# A helical minibinder against a DUF6431 protein

The target is a DUF6431 domain-containing protein from Erysipelotrichales, and the sequence used may represent just one domain.

Target sequence: MIIISNDTVYLKKEFTQETYDQALIRVDMKGLECDCGSNGKLVKIGYYQRYYKTSTRKICIQIQRVMCKHCGRTHALFVECMVPSSMLLVTTQIELLRSYYNHRLEEFLMVYPTIERSNAFYVVKNYEKKWSKILKLTGLSLMDEEKKIIKVFIKKYQMQFMQMRSYSKIVSQLRLSEKLS

Starting binder, a minibinder of 73 residues: SKRRRIRLIKMRIAAQERVKREAKAELKENRRKRKRGNTKKLRREARELKATIRDAEGKIRKHKRKLRRVRRE

Here is the predicted structure of the unmutated complex.
């Protein structure tokens, strides 16, 4: 998968299909690199659907798939607020975590009726078991600016904050990225 | 307390009823727009609204079951 880093997703408060589409319009497909190292070999091959929970809605996003003409690998194009394997945007998860640690989880849940307490505790558990340690290793804090956290993980470490991965895989990616930079 | 837990469950039910009511109103407007032009964008919106309604209905059922359980304690 490929995560597109740009600022268009921050221009609107709600995430929609239009938000996703606008982020992709600004992408130069010839500038995208495949895992095989080739550049400019990605072609669009279709879409698949994912649902996301906004405050009051469950929205459906058609996500662009691409194929590398050099190696034949396929990739999904995500935009930087999306978290692979999660229905919750990374910005929503940060807001949830901040509310939790400020003892205001119930206020958060009232604003996000699409999110149940069990969903919230799953996010907290993922953070406490893995990502709180990762933040410390990277010199970041949950209280840093949202955009800073997200862009550091996408641009420097080529993963999304709060992505569902094993701790060992996250640390391995951190080490690889440190060697290449 | 038991009383506080009951109040919180009732608030969650009310929030889901609001979500359902608002999504149904939007779906009604979406149906009117689709009669004038059944675009891909409007069809996607309809699917999203229906999914929102189903999700809210499931949560209302779940919370009502929990409310009955807590009242018996």
């Amino acid at each position: 998968m490929i995560i597109i880093s740009n600022d268009t997703v921050y221009l609107k408060k709600e995430f929609t299909q239009e938000t996703y589409d606008q982020a992709l319009i600004r992408v130069d497909m010839k500038g995208l690199e495949c895992d095989c190292g080739s550049n400019g070999k990605l072609v669009k091959i279709g879409y698949y659907q994912r649902y996301y929970k906004t405050s009051t809605r469950k929205i459906c996003i058609q996500i662009q798939r691409v194929m590398c003409k050099h190696c034949g690998r396929t990739h999904a194009l995500f935009v930087e607020c999306m978290v692979p394997s999660s229905m919750l945007l990374v910005t929503t998860q940060i807001e949830l975590l901040r509310s939790y640690y400020n003892h205001r989880l119930e206020e958060f849940l009232m604003v996000y009726p699409t999110i149940e307490r069990s969903n919230a505790f799953y996010v907290v558990k993922n953070y406490e078991k893995k990502w709180s340690k990762i933040l410390k290793l990277t010199g970041l804090s949950l209280m840093d600016e949202e955009k800073k956290i997200i862009k550091v993980f996408i641009k420097k470490y080529q993963m999304q904050f709060m992505q569902m991965r094993s701790y060992s895989k996250i640390v391995s990616q951190l080490r690889l990225s440190e060697k290449l930079s | 307390s038991k009383r506080r837990r009951i109040r919180l469950i009732k608030m969650r039910i009310a929030a889901q009823e609001r979500v359902k009511r608002e999504a149904k109103a939007e779906l009604k407007e979406n149906r009117r727009k689709r009669k004038r032009g059944n675009t891909k964008k409007l069809r996607r919106e309809a699917r999203e609204l229906k999914a929102t309604i189903r999700d809210a209905e499931g949560k209302i059922r779940k919370h009502k079951r929990k409310l009955r359980r807590v009242r018996r304690e």

The target's site combines strand residues, including Tyr51, Lys58 and Cys60, with loops around Arg57 and from Tyr112 to Glu116, and a helix bearing Leu109 and Met110. The binder meets it with two helices.

All structures and shifts in binding described here are computed, not measured. Each variant is compared with the parent, the best design up to that point.

## E26Y + E48W + A51Y

Binder Glu26, in helix 1, forms a salt bridge with target Arg57. In helix 2, Glu48 rests against target Ile59 and hydrogen-bonds to the Cys60 backbone, while Ala51 grazes target Tyr51. With aromatics at all three positions, predicted affinity falls sharply and no reliable binding mode emerges. Lost polar contacts and added bulk are both plausible causes.

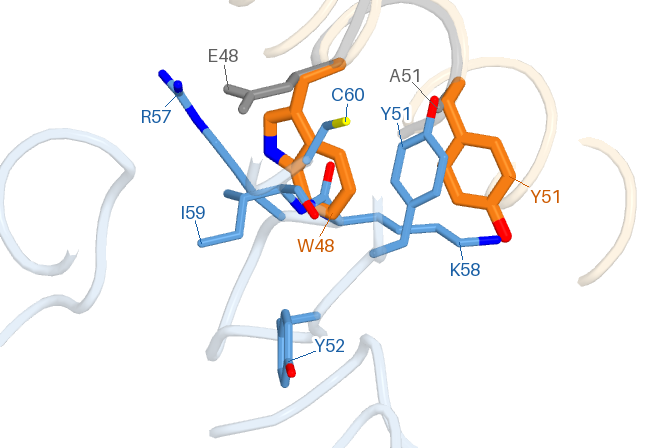
E48W and A51Y, laid onto the parent's pose near target Tyr51, Ile59 and Cys60, with old side chains gray, new ones orange and target residues blue. Each close-up shows one of several predicted models, with close polar atoms joined by dashes; the text counts only contacts that most of the models share.

## D55S

Asp55, on the binder's second helix, lightly touches target Lys58. Serine lowers predicted affinity and leaves the pose uncertain. Even with little direct contact, a negative charge near that lysine may help.

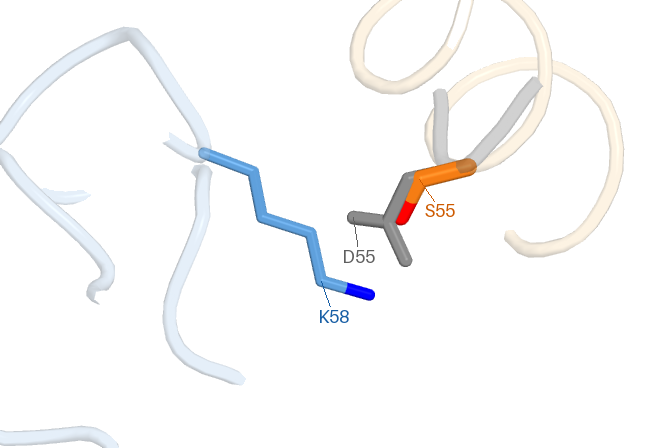
D55S beside target Lys58.

## R12H + A51G + T52P

Binder Arg12, in helix 1, hydrogen-bonds to the backbone of target Leu109, Pro113 and Ile115 and pairs with Glu116. In helix 2, Ala51 brushes target Tyr51, and Thr52 hydrogen-bonds to the target's Lys58 backbone. Predicted affinity falls steeply, and the model cannot settle on a pose. Histidine lacks arginine's reach, and glycine and proline both tend to destabilize helices, so any of the changes could be responsible.

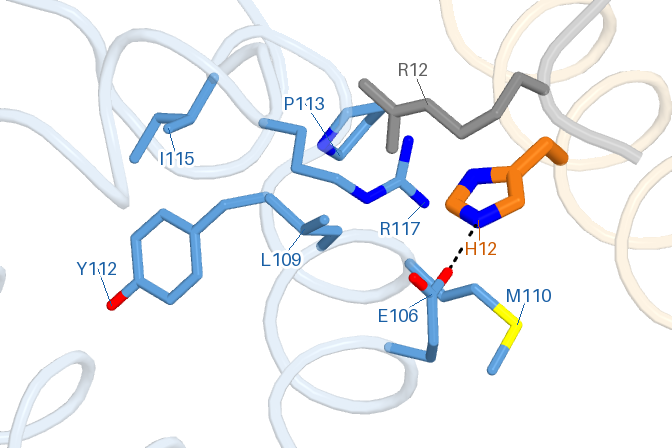
R12H among target Leu109, Pro113 and Ile115.

## E48Q

This change turns the acid of binder Glu48, which contacts target Ile59 and the Cys60 backbone, into an amide. A large fall in predicted affinity follows, with no dependable pose. The side chains are similar in size, which suggests that the carboxylate matters, perhaps as a stronger acceptor for a backbone NH.

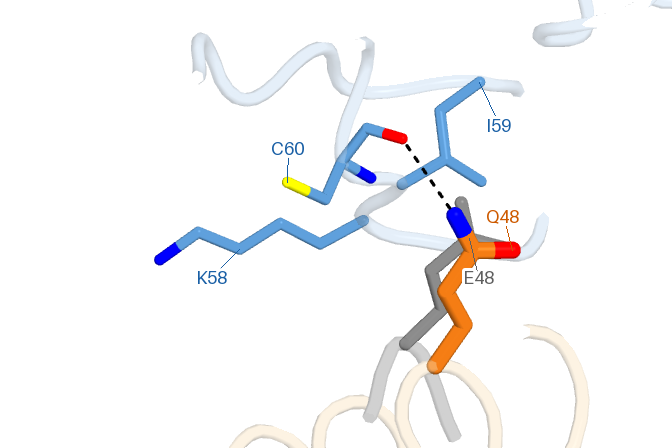
E48Q next to target Lys58, Ile59 and Cys60.

## K41R

Binder Lys41, in helix 2, makes only glancing contact with target Glu18. Arginine keeps the charge, yet predicted affinity falls and the binder's placement becomes doubtful. The contacts do not explain this result.

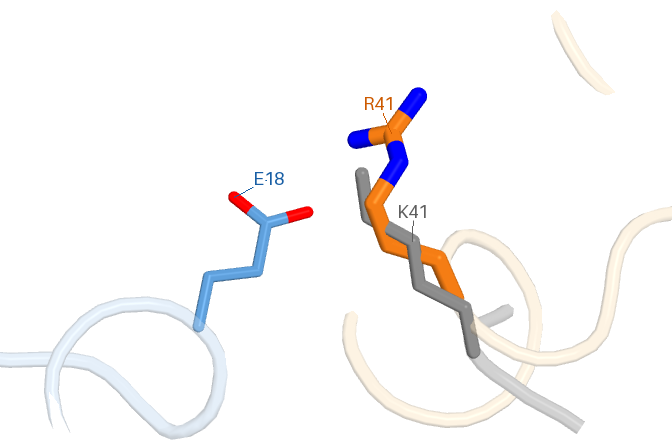
K41R near target Glu18.

## K59M

In helix 2, binder Lys59 hydrogen-bonds to the backbone of target Thr114 and leans on Glu116, close to the like-charged Lys53. With methionine, predicted affinity falls and the complex is not reliably modelled. Losing a positive hydrogen-bond donor probably costs more than relieving the repulsion gains.

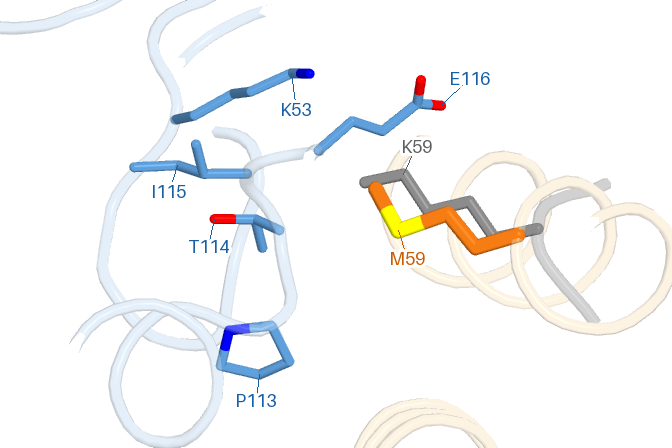
K59M with target Lys53, Thr114 and Glu116.

## Q16A + E26R + R44K

Binder Gln16, in helix 1, hydrogen-bonds to the backbone of target Pro113, and Glu26 pairs with target Arg57. Binder Arg44, in helix 2, lies against target Gln17. Together the changes bring a steep fall in predicted affinity, without a trustworthy pose. Placing a positive charge opposite target Arg57 is an obvious suspect, but its effect is not isolated.

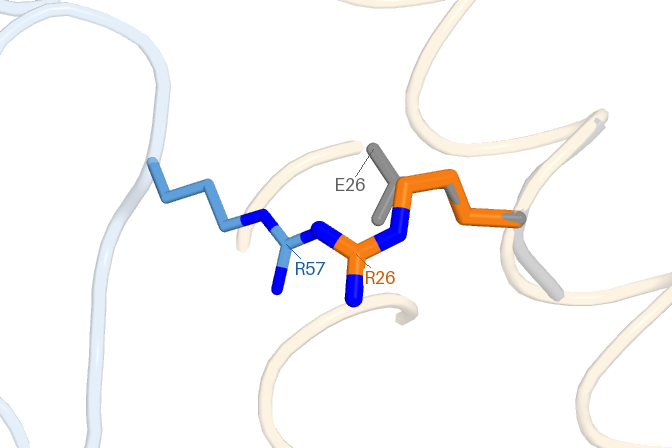
E26R, laid onto the parent's pose, facing target Arg57.

## V19Q

Val19, in the binder's first helix, sits against target Pro113. Predicted affinity falls a long way with glutamine, and the binding mode is unresolved. A compact nonpolar group probably suits the proline ring better than a longer, polar one.

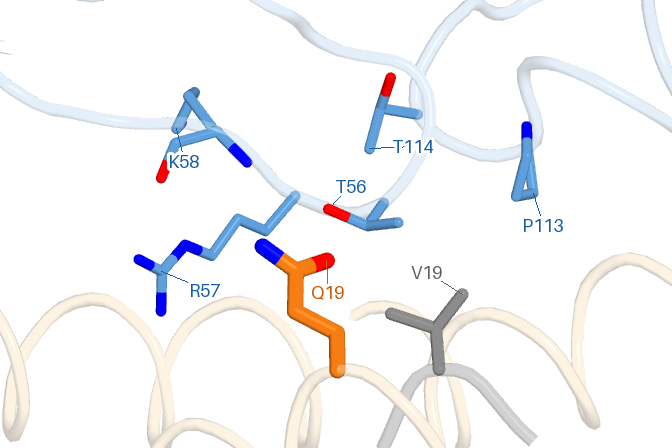
V19Q near target Thr56, Pro113 and Thr114.

## K59R

Binder Lys59, which contacts the target's Thr114 backbone and Glu116, now becomes arginine. Predicted affinity rises, and this variant becomes the parent. Arg59 lies against both target residues and forms a salt bridge with Glu116. Its longer reach and broad guanidinium group likely secure a pairing that lysine does not, consistent with the poor showing of uncharged methionine.

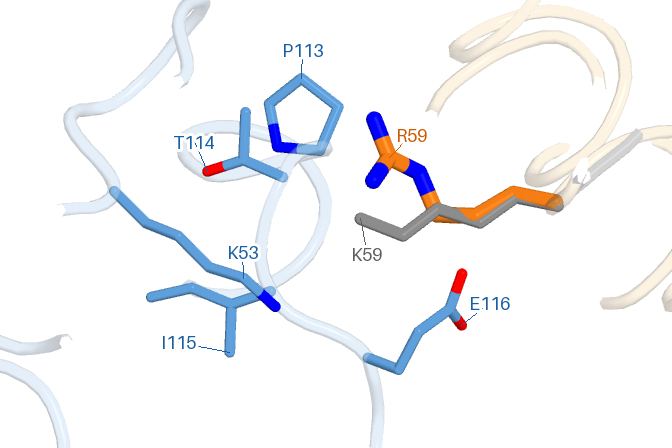
K59R with target Lys53, Thr114 and Glu116.

## R47M

Binder Arg47, in helix 2, has no lasting contact with the target. Methionine raises predicted affinity and is carried forward. Met47 settles against target Cys60, so the gain plausibly comes from a flexible, nonpolar side chain covering strand surface that arginine leaves unused.

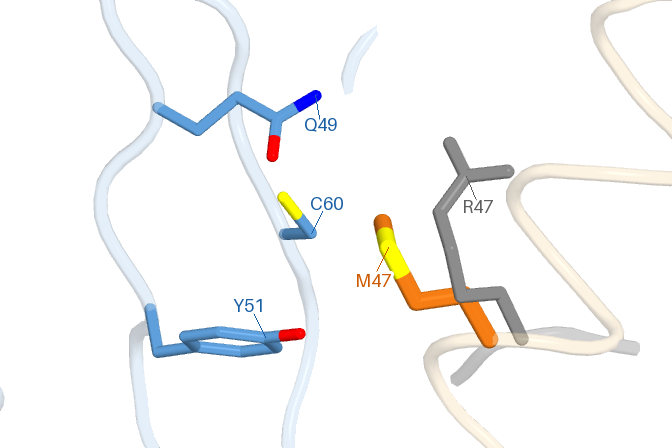
R47M beside target Gln49, Tyr51 and Cys60.

## L8F + A15G + L49Y

In helix 1, binder Leu8 skims target Glu106, and Ala15 just reaches target Met110 and Pro113. In helix 2, binder Leu49 rests on target Arg57. Predicted affinity falls heavily, and no convincing pose remains. The rings may crowd the interface, or glycine may loosen the helix; this variant cannot separate the two.

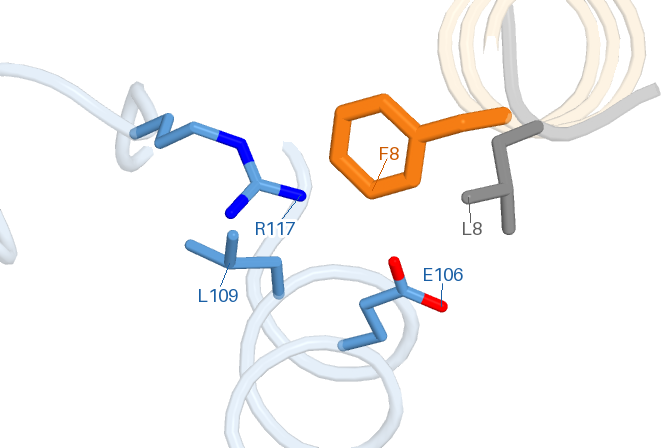
L8F near target Glu106, Leu109 and Arg117.

## E26D

Binder Glu26, the salt-bridge partner of target Arg57, is shortened by one methylene. Predicted affinity rises, and the change joins the parent. Asp26 keeps the same bridge, so the contacts alone do not account for the gain. A shorter side chain may give up less flexibility on pairing.

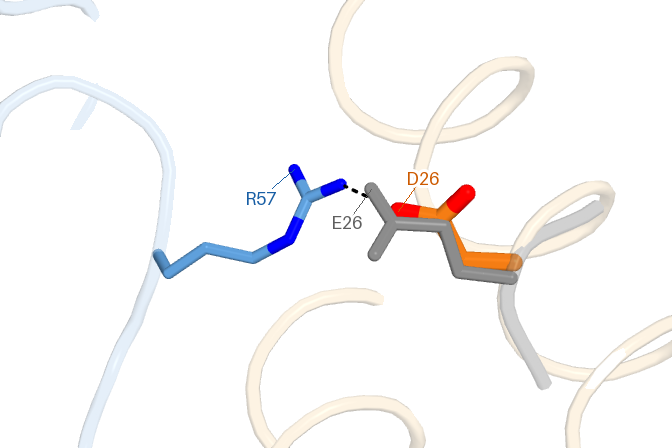
E26D opposite target Arg57.

## Q16N

Binder Gln16, hydrogen-bonded to the backbone of target Pro113, is shortened to asparagine. Predicted affinity is essentially unchanged, and the parent stays. Asn16 loses the hydrogen bond and only brushes the proline, while binder Arg12 and Ala15 gain contact with it. Either the bond contributes little or the new packing compensates.

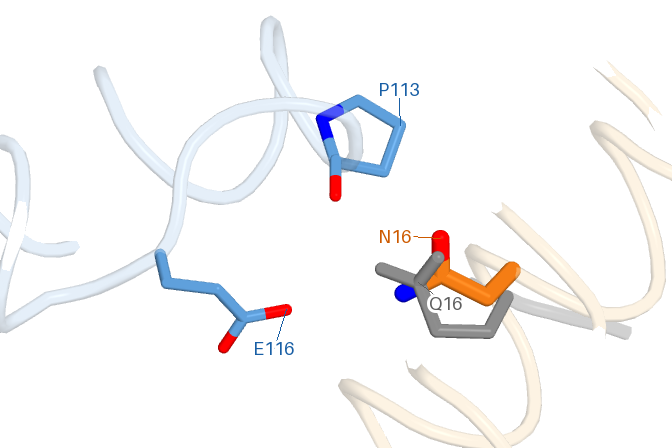
Q16N near target Pro113 and Glu116.

## R44M

In the current parent, binder Arg44 makes only faint contact with target Gln17, Cys60 and Gln62. Methionine leaves predicted affinity about level and is not adopted here. Met44 does fit against target Cys60 and Gln62, but the closer contact is apparently not enough by itself.

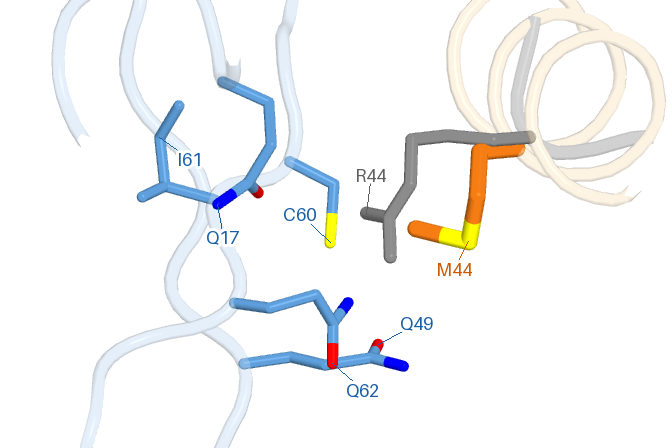
R44M beside target Gln17, Cys60 and Gln62.

## R12S + A23Y + A51Y

Binder Arg12 bonds to the target backbone at Leu109, Pro113 and Ile115 and pairs with Glu116. Binder Ala23, in helix 1, and Ala51, in helix 2, graze target Arg57 and Lys58, respectively. The variant shows a large fall in predicted affinity and cannot be placed with confidence. Serine is too short to reproduce arginine's network, though the tyrosines may also be too bulky.

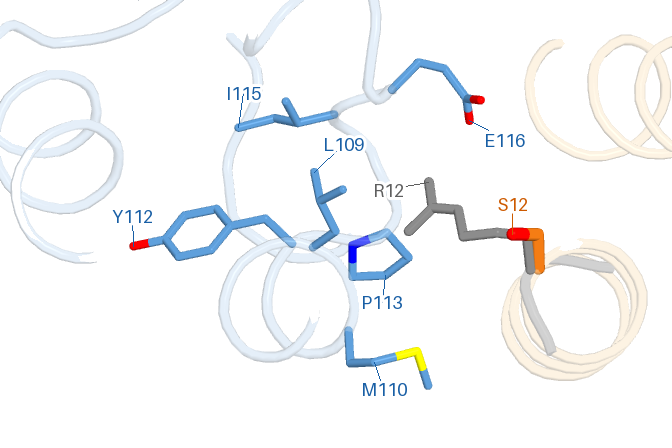
R12S, laid onto the parent's pose, near target Leu109, Pro113, Ile115 and Glu116.

## E57R

Binder Glu57, in helix 2, makes no steady contact with the target. Reversing its charge has no clear effect on predicted affinity, so the parent is retained. The new arginine finds no partner either, as expected for a position outside the interface.

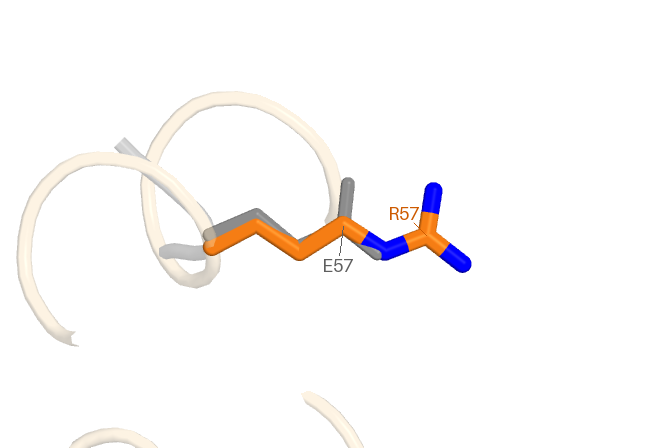
E57R, with no target residue close enough to be drawn.

## R59Q

Binder Arg59 lies along target Glu116 and forms a salt bridge with it. With glutamine, predicted affinity falls sharply. Gln59 still touches the glutamate, but the bridge is gone. Taken with the lysine and methionine results, this points to a need for positive charge, best delivered by arginine.

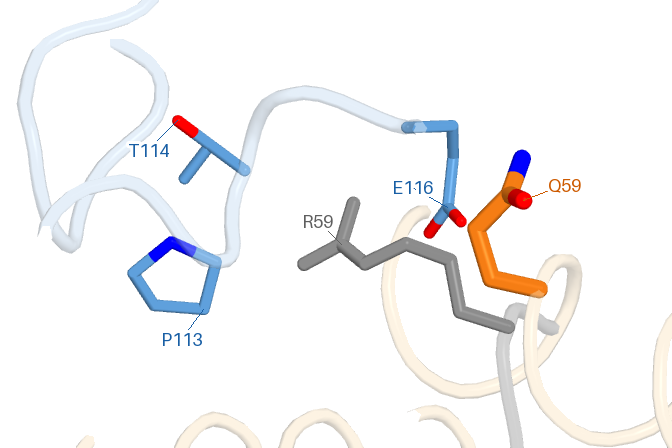
R59Q with target Pro113, Thr114 and Glu116.

## A15L + Q16N + R44M

Binder Ala15 lightly touches target Met110 and Pro113, Gln16 hydrogen-bonds to the Pro113 backbone, and binder Arg44 skims target Gln17, Cys60 and Gln62. Predicted affinity rises, and all three changes are kept. Leu15 now nestles against target Met110, and Met44 against Cys60 and Gln62. Asn16 only grazes target Pro113 and Glu116, while binder His63 gains packing with Glu116.

Because Q16N and R44M are each neutral on this same parent, the nonpolar contact of Leu15 is a reasonable explanation. A15L is never tested alone, however, so the gain may depend on the combination.

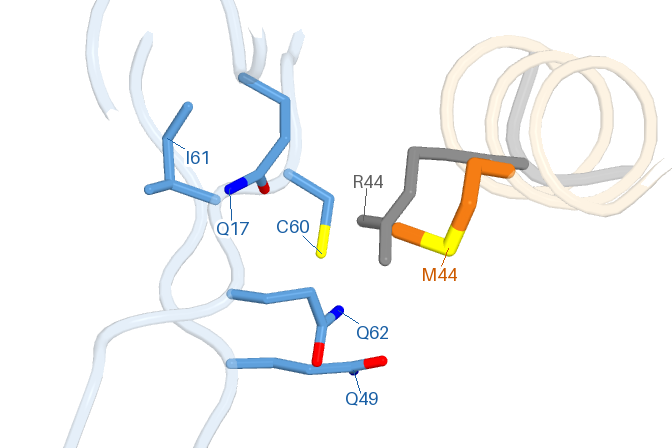
R44M in the combined variant, near target Cys60, Ile61 and Gln62.

## The resulting design

The best design overall carries A15L + Q16N + E26D + R44M + R47M + K59R. Its predicted affinity is far above that of the starting binder, and its interface is modelled with confidence.

Final sequence: SKRRRIRLIKMRIALNERVKREAKADLKENRRKRKRGNTKKLRMEAMELKATIRDAEGRIRKHKRKLRRVRRE

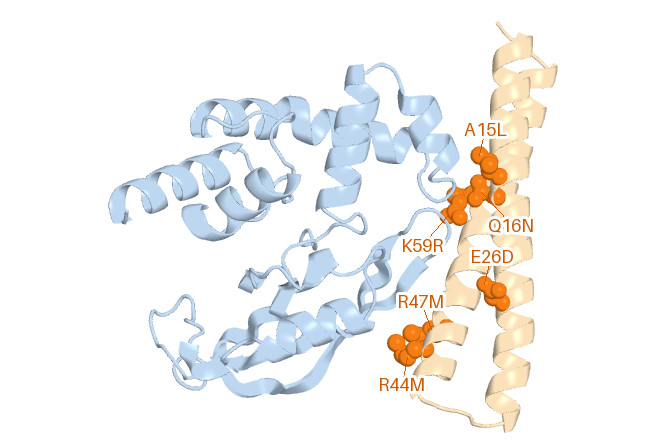
The whole final complex, with the target pale blue, the binder pale orange and side chains that differ from the start as orange spheres.

## What this target wants

The predictions favor specific polar anchors with nonpolar packing between them. At the target's Pro113 to Glu116 loop, binder position 59 does best as arginine, pairing with Glu116 while His63 hydrogen-bonds to the same residue. Binder Arg12 ties down the neighboring backbone and appears worth keeping, although it is only ever replaced alongside other changes.

Across the target's strands and the Arg57 loop, acids are favored: aspartate at binder position 26 for Arg57, glutamate at 48 for the Cys60 backbone, and aspartate at 55, which forms a salt bridge with Lys58 in the final model. Binder Thr52 adds a hydrogen bond to that lysine's backbone.

The preferred nonpolar side chains are modest in size. Binder Val19 meets target Pro113, Met11 and Leu15 meet Met110, and Met47 covers Cys60. Binder Met44 and Asn16 are tolerated, with no separate benefit shown, and binder position 57 accepts either charge.

The predictions argue against removing the charge at binder positions 48, 55 or 59, putting glutamine at 19, or exchanging Lys41 for arginine. Every combination that introduces aromatics, glycine or proline, or reverses the charge at 26, also fares much worse, though no single change in those variants can be blamed.